Designing a minibinder against a SocA family protein

Our target is a SocA family protein from Burkholderiales.

Target sequence: MHEPRTAAKTMLVEADRAGLALTNLKLQKLLYLAHGLMLARHGRPLVNETFKAWKYGPVLESLYHRIKVFGTDAMSADDPFIKPWPELPADAADARRAIADVLAQFGRMSSSGLVNLSHAPQGPWERVYTADTASSEISDESIEDYFRQYLVDAA

Starting binder: MSERERRRERIKRLAREALREFGGGTISILIILPLLYSSSPAQREIARYADRALREEISVEEMEREFRRILRKYRR

Predicted starting complex, target first:
């Protein structure tokens, strides 16, 4: 498993190559989906931080605070603030594929579509979210169980 | 394979078949999820009924009946 900014940098590099504009909000949701795909496929997390249940869906709090300076603007891997961030190692094939697959399948969804997807009824976020609590942890076990329902068997 | 796993695999197969009529369902990894909010009404409806069946809110028979209704509604 990897640091949030390492996974984020790698996703931004791949998004730039695909012509996809990623805001903080979209990046967080796409990382959540990649994390779920890693857990469903391999039983291993993508990132070494627990997602938190915020109003607009799952968030990596450490990453949020690093990139909140961008507000609602789309970010690029070449931005001087992001450019020095490490990418995933070349041999992290499972993690790189999970990021690539999530971008291919979900990267063109609207922000509201991604938020709605993350709010799925009986899903990991909905089970723990409450407006009365600052933030609840979304366990990797809950994420894995949820995404395994949708995983297609490998050929 | 458990009965529940066989049911799940059957739902995913039937959804892929129905989506094929509308240009969807060939991306392999997290089937249904990217289509729940698709711009295609047919893809959205199929994905939503498949999701409800996966969550055991409706039967596979009810899902299949709705797939046939959707095919009639959106095909010419």
């Amino acid at each position: 498993m990897h640091e949030p900014r390492t996974a984020a940098k790698t996703m931004l590099v791949e998004a730039d190559r695909a012509g996809l504009a990623l805001t903080n909000l979209k990046l967080q949701k796409l990382l959540y989906l990649a994390h779920g795909l890693m857990l469903a496929r391999h039983g291993r997390p993508l990132v070494n931080e627990t997602f938190k249940a915020w109003k607009y869906g799952p968030v990596l709090e450490s990453l949020y605070h690093r990139i909140k300076v961008f507000g609602t603007d789309a970010m690029s891997a070449d931005d001087p603030f992001i450019k020095p961030w490490p990418e995933l190692p070349a041999d992290a094939a499972d993690a790189r594929r999970a990021i690539a697959d999530v971008l291919a399948q979900f990267g063109r969804m609207s922000s509201s579509g991604l938020v709605n997807l993350s709010h799925a009824p009986q899903g990991p976020w909905e089970r723990v979210y409450t407006a009365d609590t600052a933030s609840s942890e979304i366990s990797d076990e809950s994420i894995e169980d949820y995404f395994r329902q949708y995983l297609v068997d490998a050929a | 394979m458990s009965e529940r796993e066989r049911r799940r695999e059957r739902i995913k197969r039937l959804a892929r078949e129905a989506l094929r009529e509308f240009g969807g369902g060939t991306i392999s990894i997290l089937i249904i999820l990217p289509l729940l909010y698709s711009s295609s009404p047919a893809q959205r409806e199929i994905a939503r009924y498949a999701d409800r069946a996966l969550r055991e809110e409706i039967s596979v028979e009810e899902m299949e009946r709705e797939f046939r209704r959707i095919l009639r509604k959106y095909r010419r």

The structures and binding effects that follow may be plausible, but all are computed and none is measured.

1. We begin with glutamate in place of the binder's Arg55, a second-helix residue that only grazes the target's Pro121, Gln122, Gln149 and Tyr150. This variant is likely to bind far less avidly than the incumbent, our best design so far. No reliable complex emerges. Such light contacts do not explain the loss, though the charge reversal may matter.

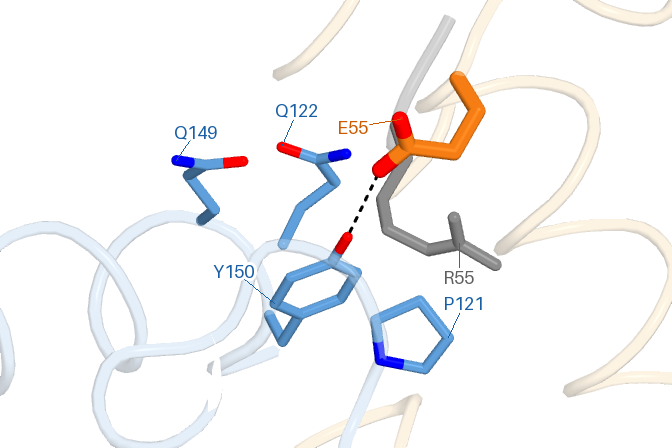
Glutamate in place of Arg55 near Pro121, Gln122, Gln149 and Tyr150, with the old side chain gray, the new one orange and target residues blue. Each close-up shows one of several predicted models, with close polar atoms joined by dashes; the description keeps to bonds found in a majority of the models.

2. Next come methionine in place of first-helix Lys12 and histidine in place of loop residue Pro34. The lysine lies against the target's Tyr150 and hydrogen-bonds to its Leu151 backbone; the proline rests on its Phe106. The predicted verdict is neutral, so the incumbent stays. Met12 keeps only the packing, while His34 touches the target's Gln105, Phe106 and Met109 and bonds to the Gln105 backbone. The loop loses backbone bonds to the target's Tyr150 and Val152, so gains and losses may cancel.

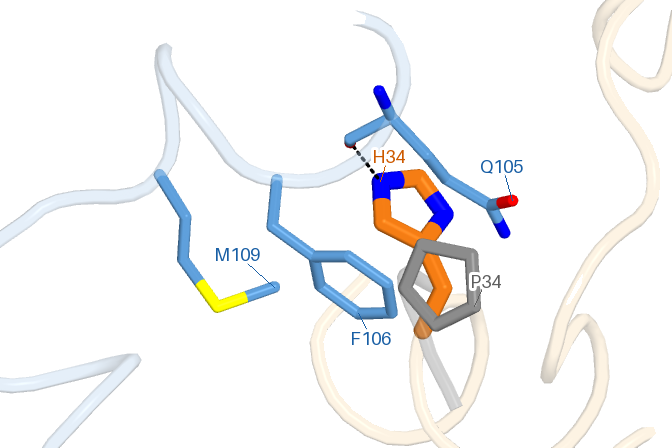
Histidine in place of Pro34, beside the target's Gln105, Phe106 and Met109.

3. Now we put glutamine in place of Leu54, which packs from the second helix onto the target's Tyr150. Modeling suggests that this greatly loosens binding. The binder finds no dependable placement, perhaps because glutamine offers the aromatic ring too little nonpolar surface.

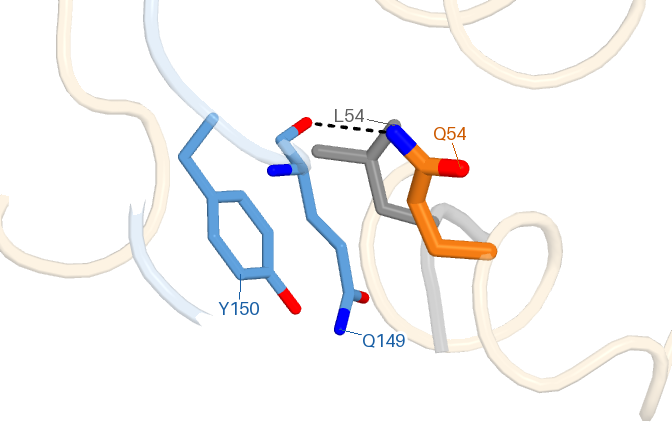
Glutamine in place of Leu54, with the target's Gln149 and Tyr150.

4. In the loop, we try leucine in place of Ile29 and alanine in place of Leu33. Ile29 touches the target's Leu37, Arg41 and Asp101 and pairs backbones with its Val152; Leu33 nestles among its Phe106, Leu117, Phe147 and Tyr150. With both installed, we expect a much inferior binder. The complex cannot be modeled with confidence. Alanine plausibly leaves a hydrophobic hollow unfilled, but we cannot separate the mutations.

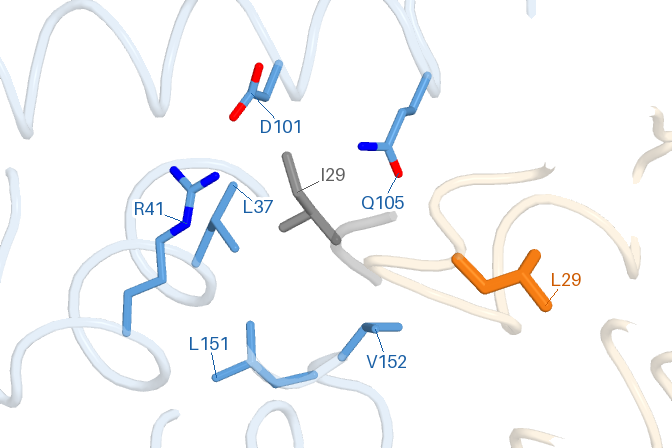
Leucine in place of Ile29, overlaid on the earlier pose near the target's Leu37, Arg41, Asp101 and Val152.

5. This variant has leucine in place of Asp51 and, again, glutamate in place of Arg55. Asp51, on the second helix, both packs and hydrogen-bonds with the target's Tyr150, which Arg55 merely brushes. Set against the incumbent, it is predicted to be far weaker. Its position on the target is unresolved. Leucine cannot make the aspartate's bond, but Glu55 alone already gives such a loss.

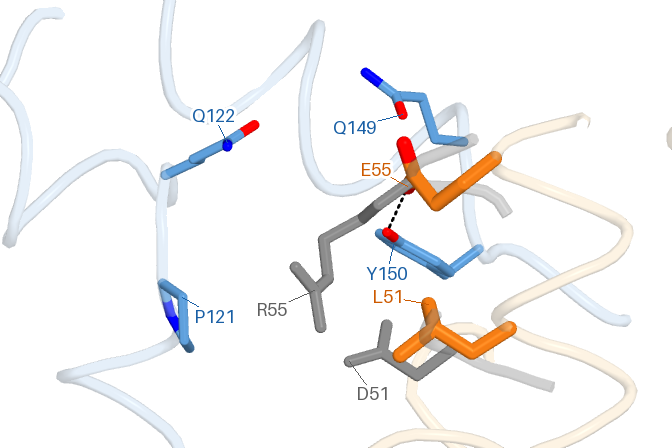
Leucine in place of Asp51 and glutamate in place of Arg55, near the target's Pro121, Gln122, Gln149 and Tyr150.

6. At the same positions beside the target's Tyr150, we take histidine in place of Asp51 and tyrosine in place of Arg55. These may render the binder far less potent, by our calculations. Again there is no trustworthy complex. The rings could crowd the site or disrupt the Tyr150 hydrogen bond, and either mutation could be responsible.

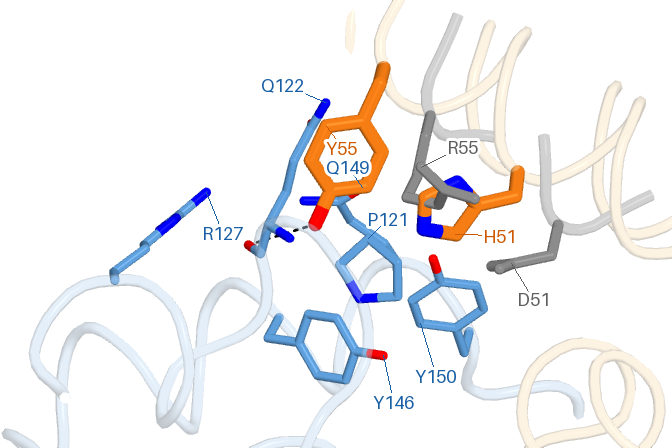
Histidine in place of Asp51 and tyrosine in place of Arg55, with target residues including Gln122, Tyr146 and Tyr150.

7. Here we have phenylalanine in place of Leu30 and arginine in place of Leu54. From the loop, Leu30 contacts the target's Leu37, Phe106, Phe147, Tyr150 and Leu151; Leu54 leans on the same tyrosine. The variant is expected to bind about as well as the incumbent and is not carried forward. Phe30 keeps those neighbors and adds a backbone bond to the target's Gln105. Arg54 hydrogen-bonds to its Gln149 and Tyr150 and still packs on the ring, perhaps because its long stem supplies surface that glutamine lacks.

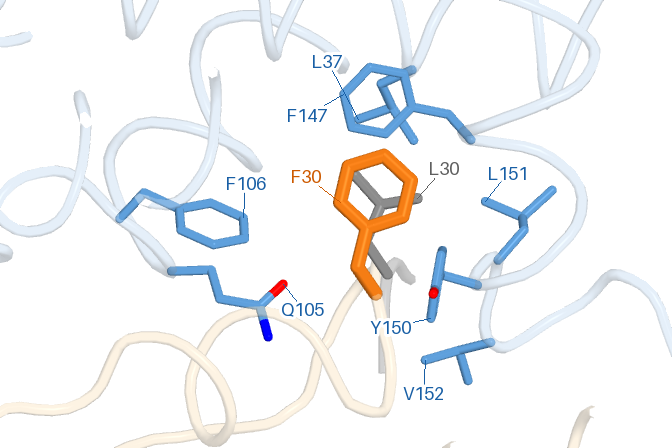
Phenylalanine in place of Leu30, among the target's Leu37, Phe106, Phe147 and Tyr150.

8. We turn to glutamate in place of Ile29, by the target's Leu37, Arg41 and Asp101, and asparagine in place of Leu54, on its Tyr150. The computed verdict is a large loss. No convincing arrangement appears. Asparagine may share glutamine's shortcoming at 54, and Glu29 may be repelled by Asp101, but neither is tested alone.

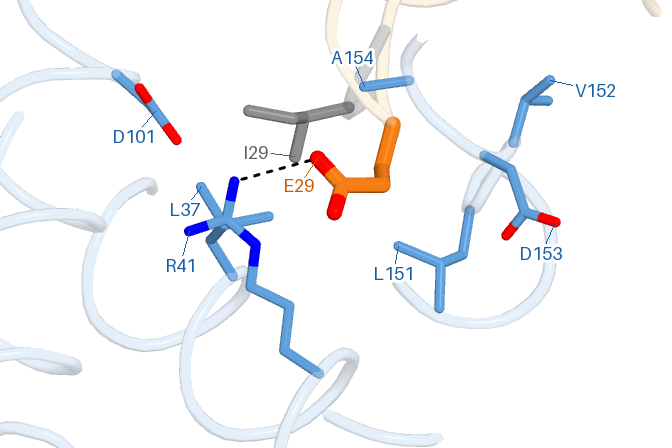
Glutamate in place of Ile29, near the target's Leu37, Arg41 and Asp101.

9. Now consider glycine in place of Ile29 and glutamate in place of Tyr37. The isoleucine touches the target's Leu37, Arg41 and Asp101; the tyrosine, farther along the loop, covers its Met109, Gly113, Asn116 and Leu117. The modeled complex suggests tighter binding, and this becomes the incumbent. Gly29 retains just the backbone bond to the target's Val152, and Glu37 keeps Met109 and Gly113. Meanwhile the binder's Ser28 reaches the target's Gln105 and Ala154, and its Leu36 picks up Leu117. Smaller residues may let the loop settle better, though neither mutation can take the credit alone.

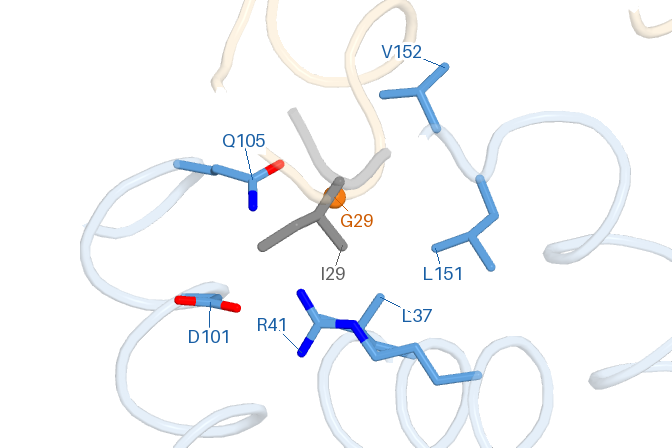
Glycine in place of Ile29, with the target's Leu37, Arg41, Asp101 and Val152.

10. On that background, we put aspartate in place of Lys12 and methionine in place of Gly29. Lys12 touches the target's Tyr150 and Val152 and bonds to its Leu151 backbone; Gly29 pairs with its Val152. With these installed, the binder is predicted to prove greatly inferior. No firm pose results. Aspartate cannot donate lysine's hydrogen bond, and methionine may crowd the loop, but their shares are unknown.

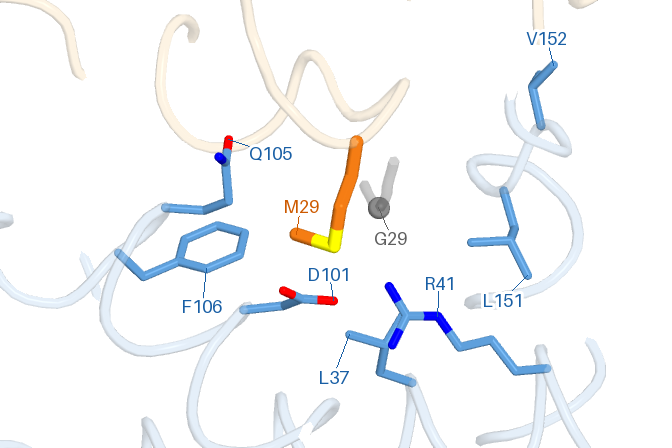
Methionine in place of Gly29, near the target's Leu37, Arg41, Gln105 and Val152.

11. Next are aspartate in place of Leu30 and threonine in place of Leu33. Both leucines press on the target's Phe106, Phe147 and Tyr150. Against the incumbent, this is computed to be a much weaker binder. It has no credible docking position, probably because short polar side chains suit this aromatic patch poorly.

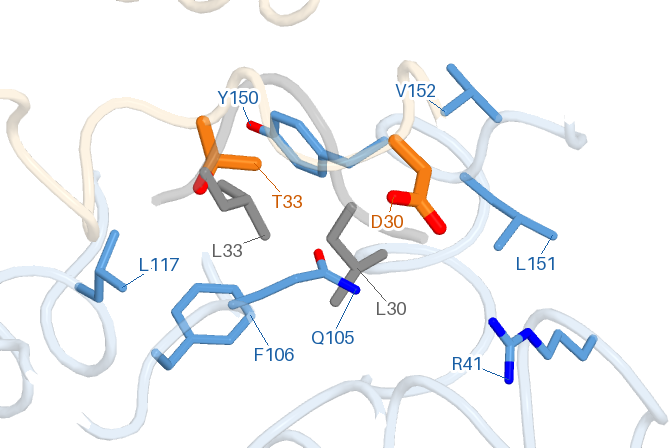
Aspartate in place of Leu30 and threonine in place of Leu33, overlaid on the earlier pose by the target's Phe106, Leu117 and Tyr150.

12. We try serine in place of Arg16 and arginine in place of Glu37. From the first helix, Arg16 skims the target's Val152 and Asp153, while Glu37 rests on its Met109 and Gly113. The pair is predicted to leave the binder far less potent. The complex is too uncertain to read, and the old contacts offer no clear explanation.

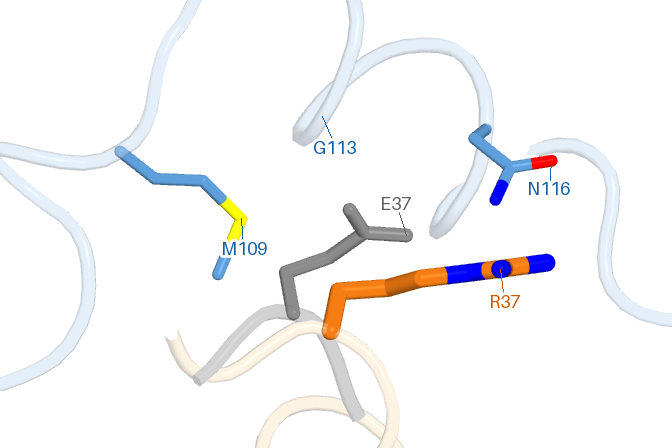
Arginine in place of Glu37, beside the target's Met109, Gly113 and Asn116.

13. Now a single mutation: asparagine in place of Leu30, which sits among the target's Leu37, Phe106, Phe147 and Tyr150. This variant is likely to bind much less avidly than the incumbent. No reliable pose survives. Asparagine is close to leucine in size, so the probable cost is burying a polar amide among hydrophobic neighbors.

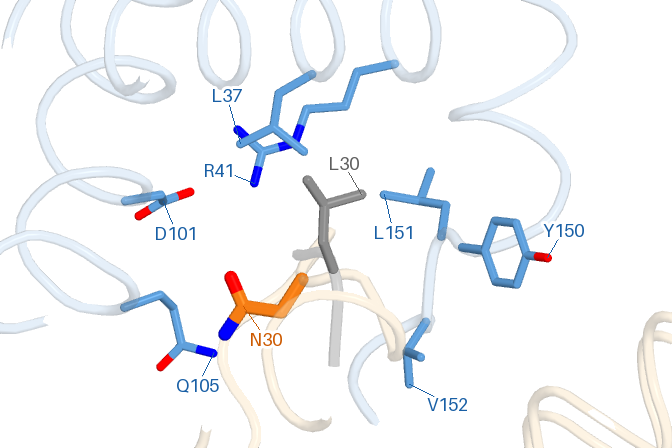
Asparagine in place of Leu30, with target residues including Leu37, Gln105 and Tyr150.

14. In that same pocket, we put phenylalanine in place of Leu30, this time by itself. The predicted verdict is a large gain, and we have a new incumbent. Phe30 keeps the target's Leu37, Phe106, Phe147 and Tyr150 and the backbone bond to its Gln105, although the binder's Ser28 lets go of Gln105 and Ala154. With the same partners, the larger ring presumably fills the pocket better. In variant 7, Arg54 or the different loop may have masked this benefit.

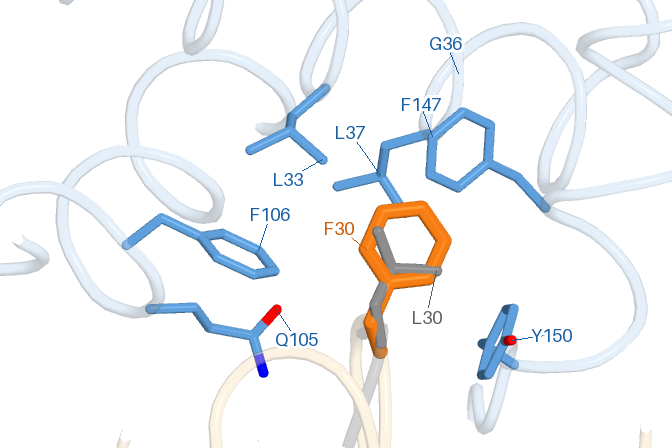
Phenylalanine in place of Leu30, facing the target's Leu37, Phe106, Phe147 and Tyr150.

15. Staying in the loop, we take aspartate in place of Ile27 and phenylalanine in place of Ile32. Ile27 pairs backbones with the target's Ala154, and Ile32 packs on its Tyr150. The model suggests looser binding than the incumbent's. Phe32 still meets Tyr150, but Asp27 only grazes the target's Val152 and Asp153, and the binder's Ser28 loses its bond to the target's Arg41. This end of the loop may be peeling away, through either mutation.

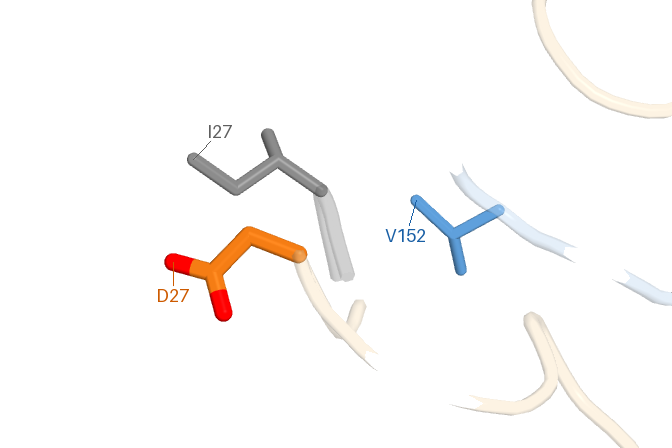
Aspartate in place of Ile27, near the target's Val152.

16. Now we isolate phenylalanine in place of Ile32, the residue against the target's Tyr150. With it installed, we expect a far inferior binder. No dependable complex forms in the model. The ring may be too bulky here, and could account for the previous loss, though the contacts do not explain why it fares better alongside Asp27.

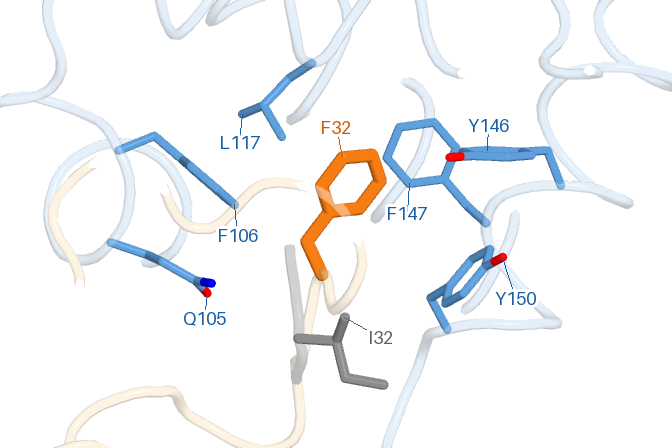
Phenylalanine in place of Ile32, with target residues including Phe106, Phe147 and Tyr150.

17. Here is tryptophan in place of Lys12, which touches the target's Gln149 and Tyr150 and bonds to its Leu151 backbone. The variant is predicted to be roughly equivalent to the incumbent, which we keep. Trp12 shifts onto the target's Val152, as does the binder's Glu9, and its Arg8 takes over the Leu151 bond. These contacts may offset the loss of backbone pairing at the binder's Ile27 and Gly29.

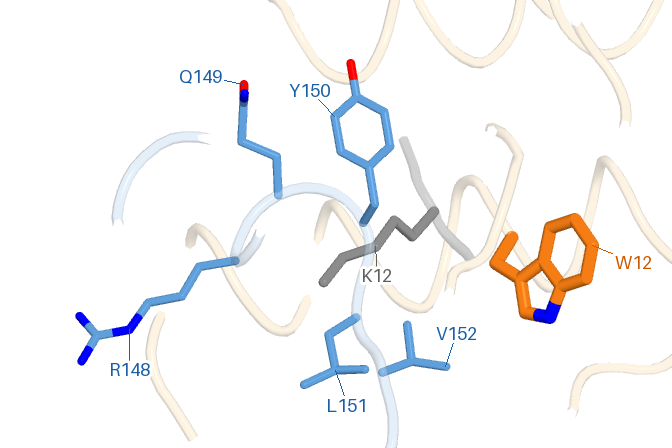
Tryptophan in place of Lys12, near the target's Gln149, Tyr150, Leu151 and Val152.

The best design overall is therefore variant 14, carrying Gly29, Phe30 and Glu37. It has a confidently modeled interface and is predicted to bind far better than the starting design.

Final binder: MSERERRRERIKRLAREALREFGGGTISGFIILPLLESSSPAQREIARYADRALREEISVEEMEREFRRILRKYRR

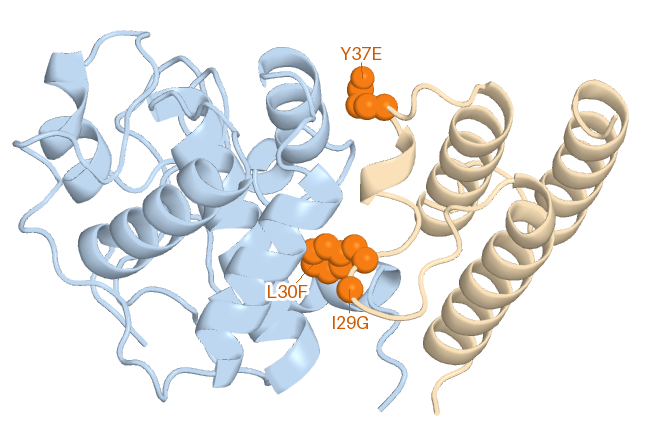
The final complex, with the target pale blue, the binder pale orange and the side chains that differ from the start as orange spheres.

So what does this target want? The predictions favor a loop whose residues 27, 29 and 31 pair backbones with the target's Ala154, Val152 and Tyr150, and which sets hydrophobic side chains against its Phe106, Phe147 and Tyr150. At binder position 30, phenylalanine does best. Leucine is retained at 33, and isoleucine is preferred to phenylalanine at 32. Glycine at 29 and glutamate at 37 are favored as a pair.

From the binder's helices, the predictions favor keeping Asp51 to hydrogen-bond with the target's Tyr150, a side chain such as leucine at 54 to pack on it, and arginine at 55. Position 12 is more forgiving, accepting tryptophan or, alongside His34, methionine. They argue against short polar residues in the hydrophobic patch, glutamine at 54 and glutamate at 55.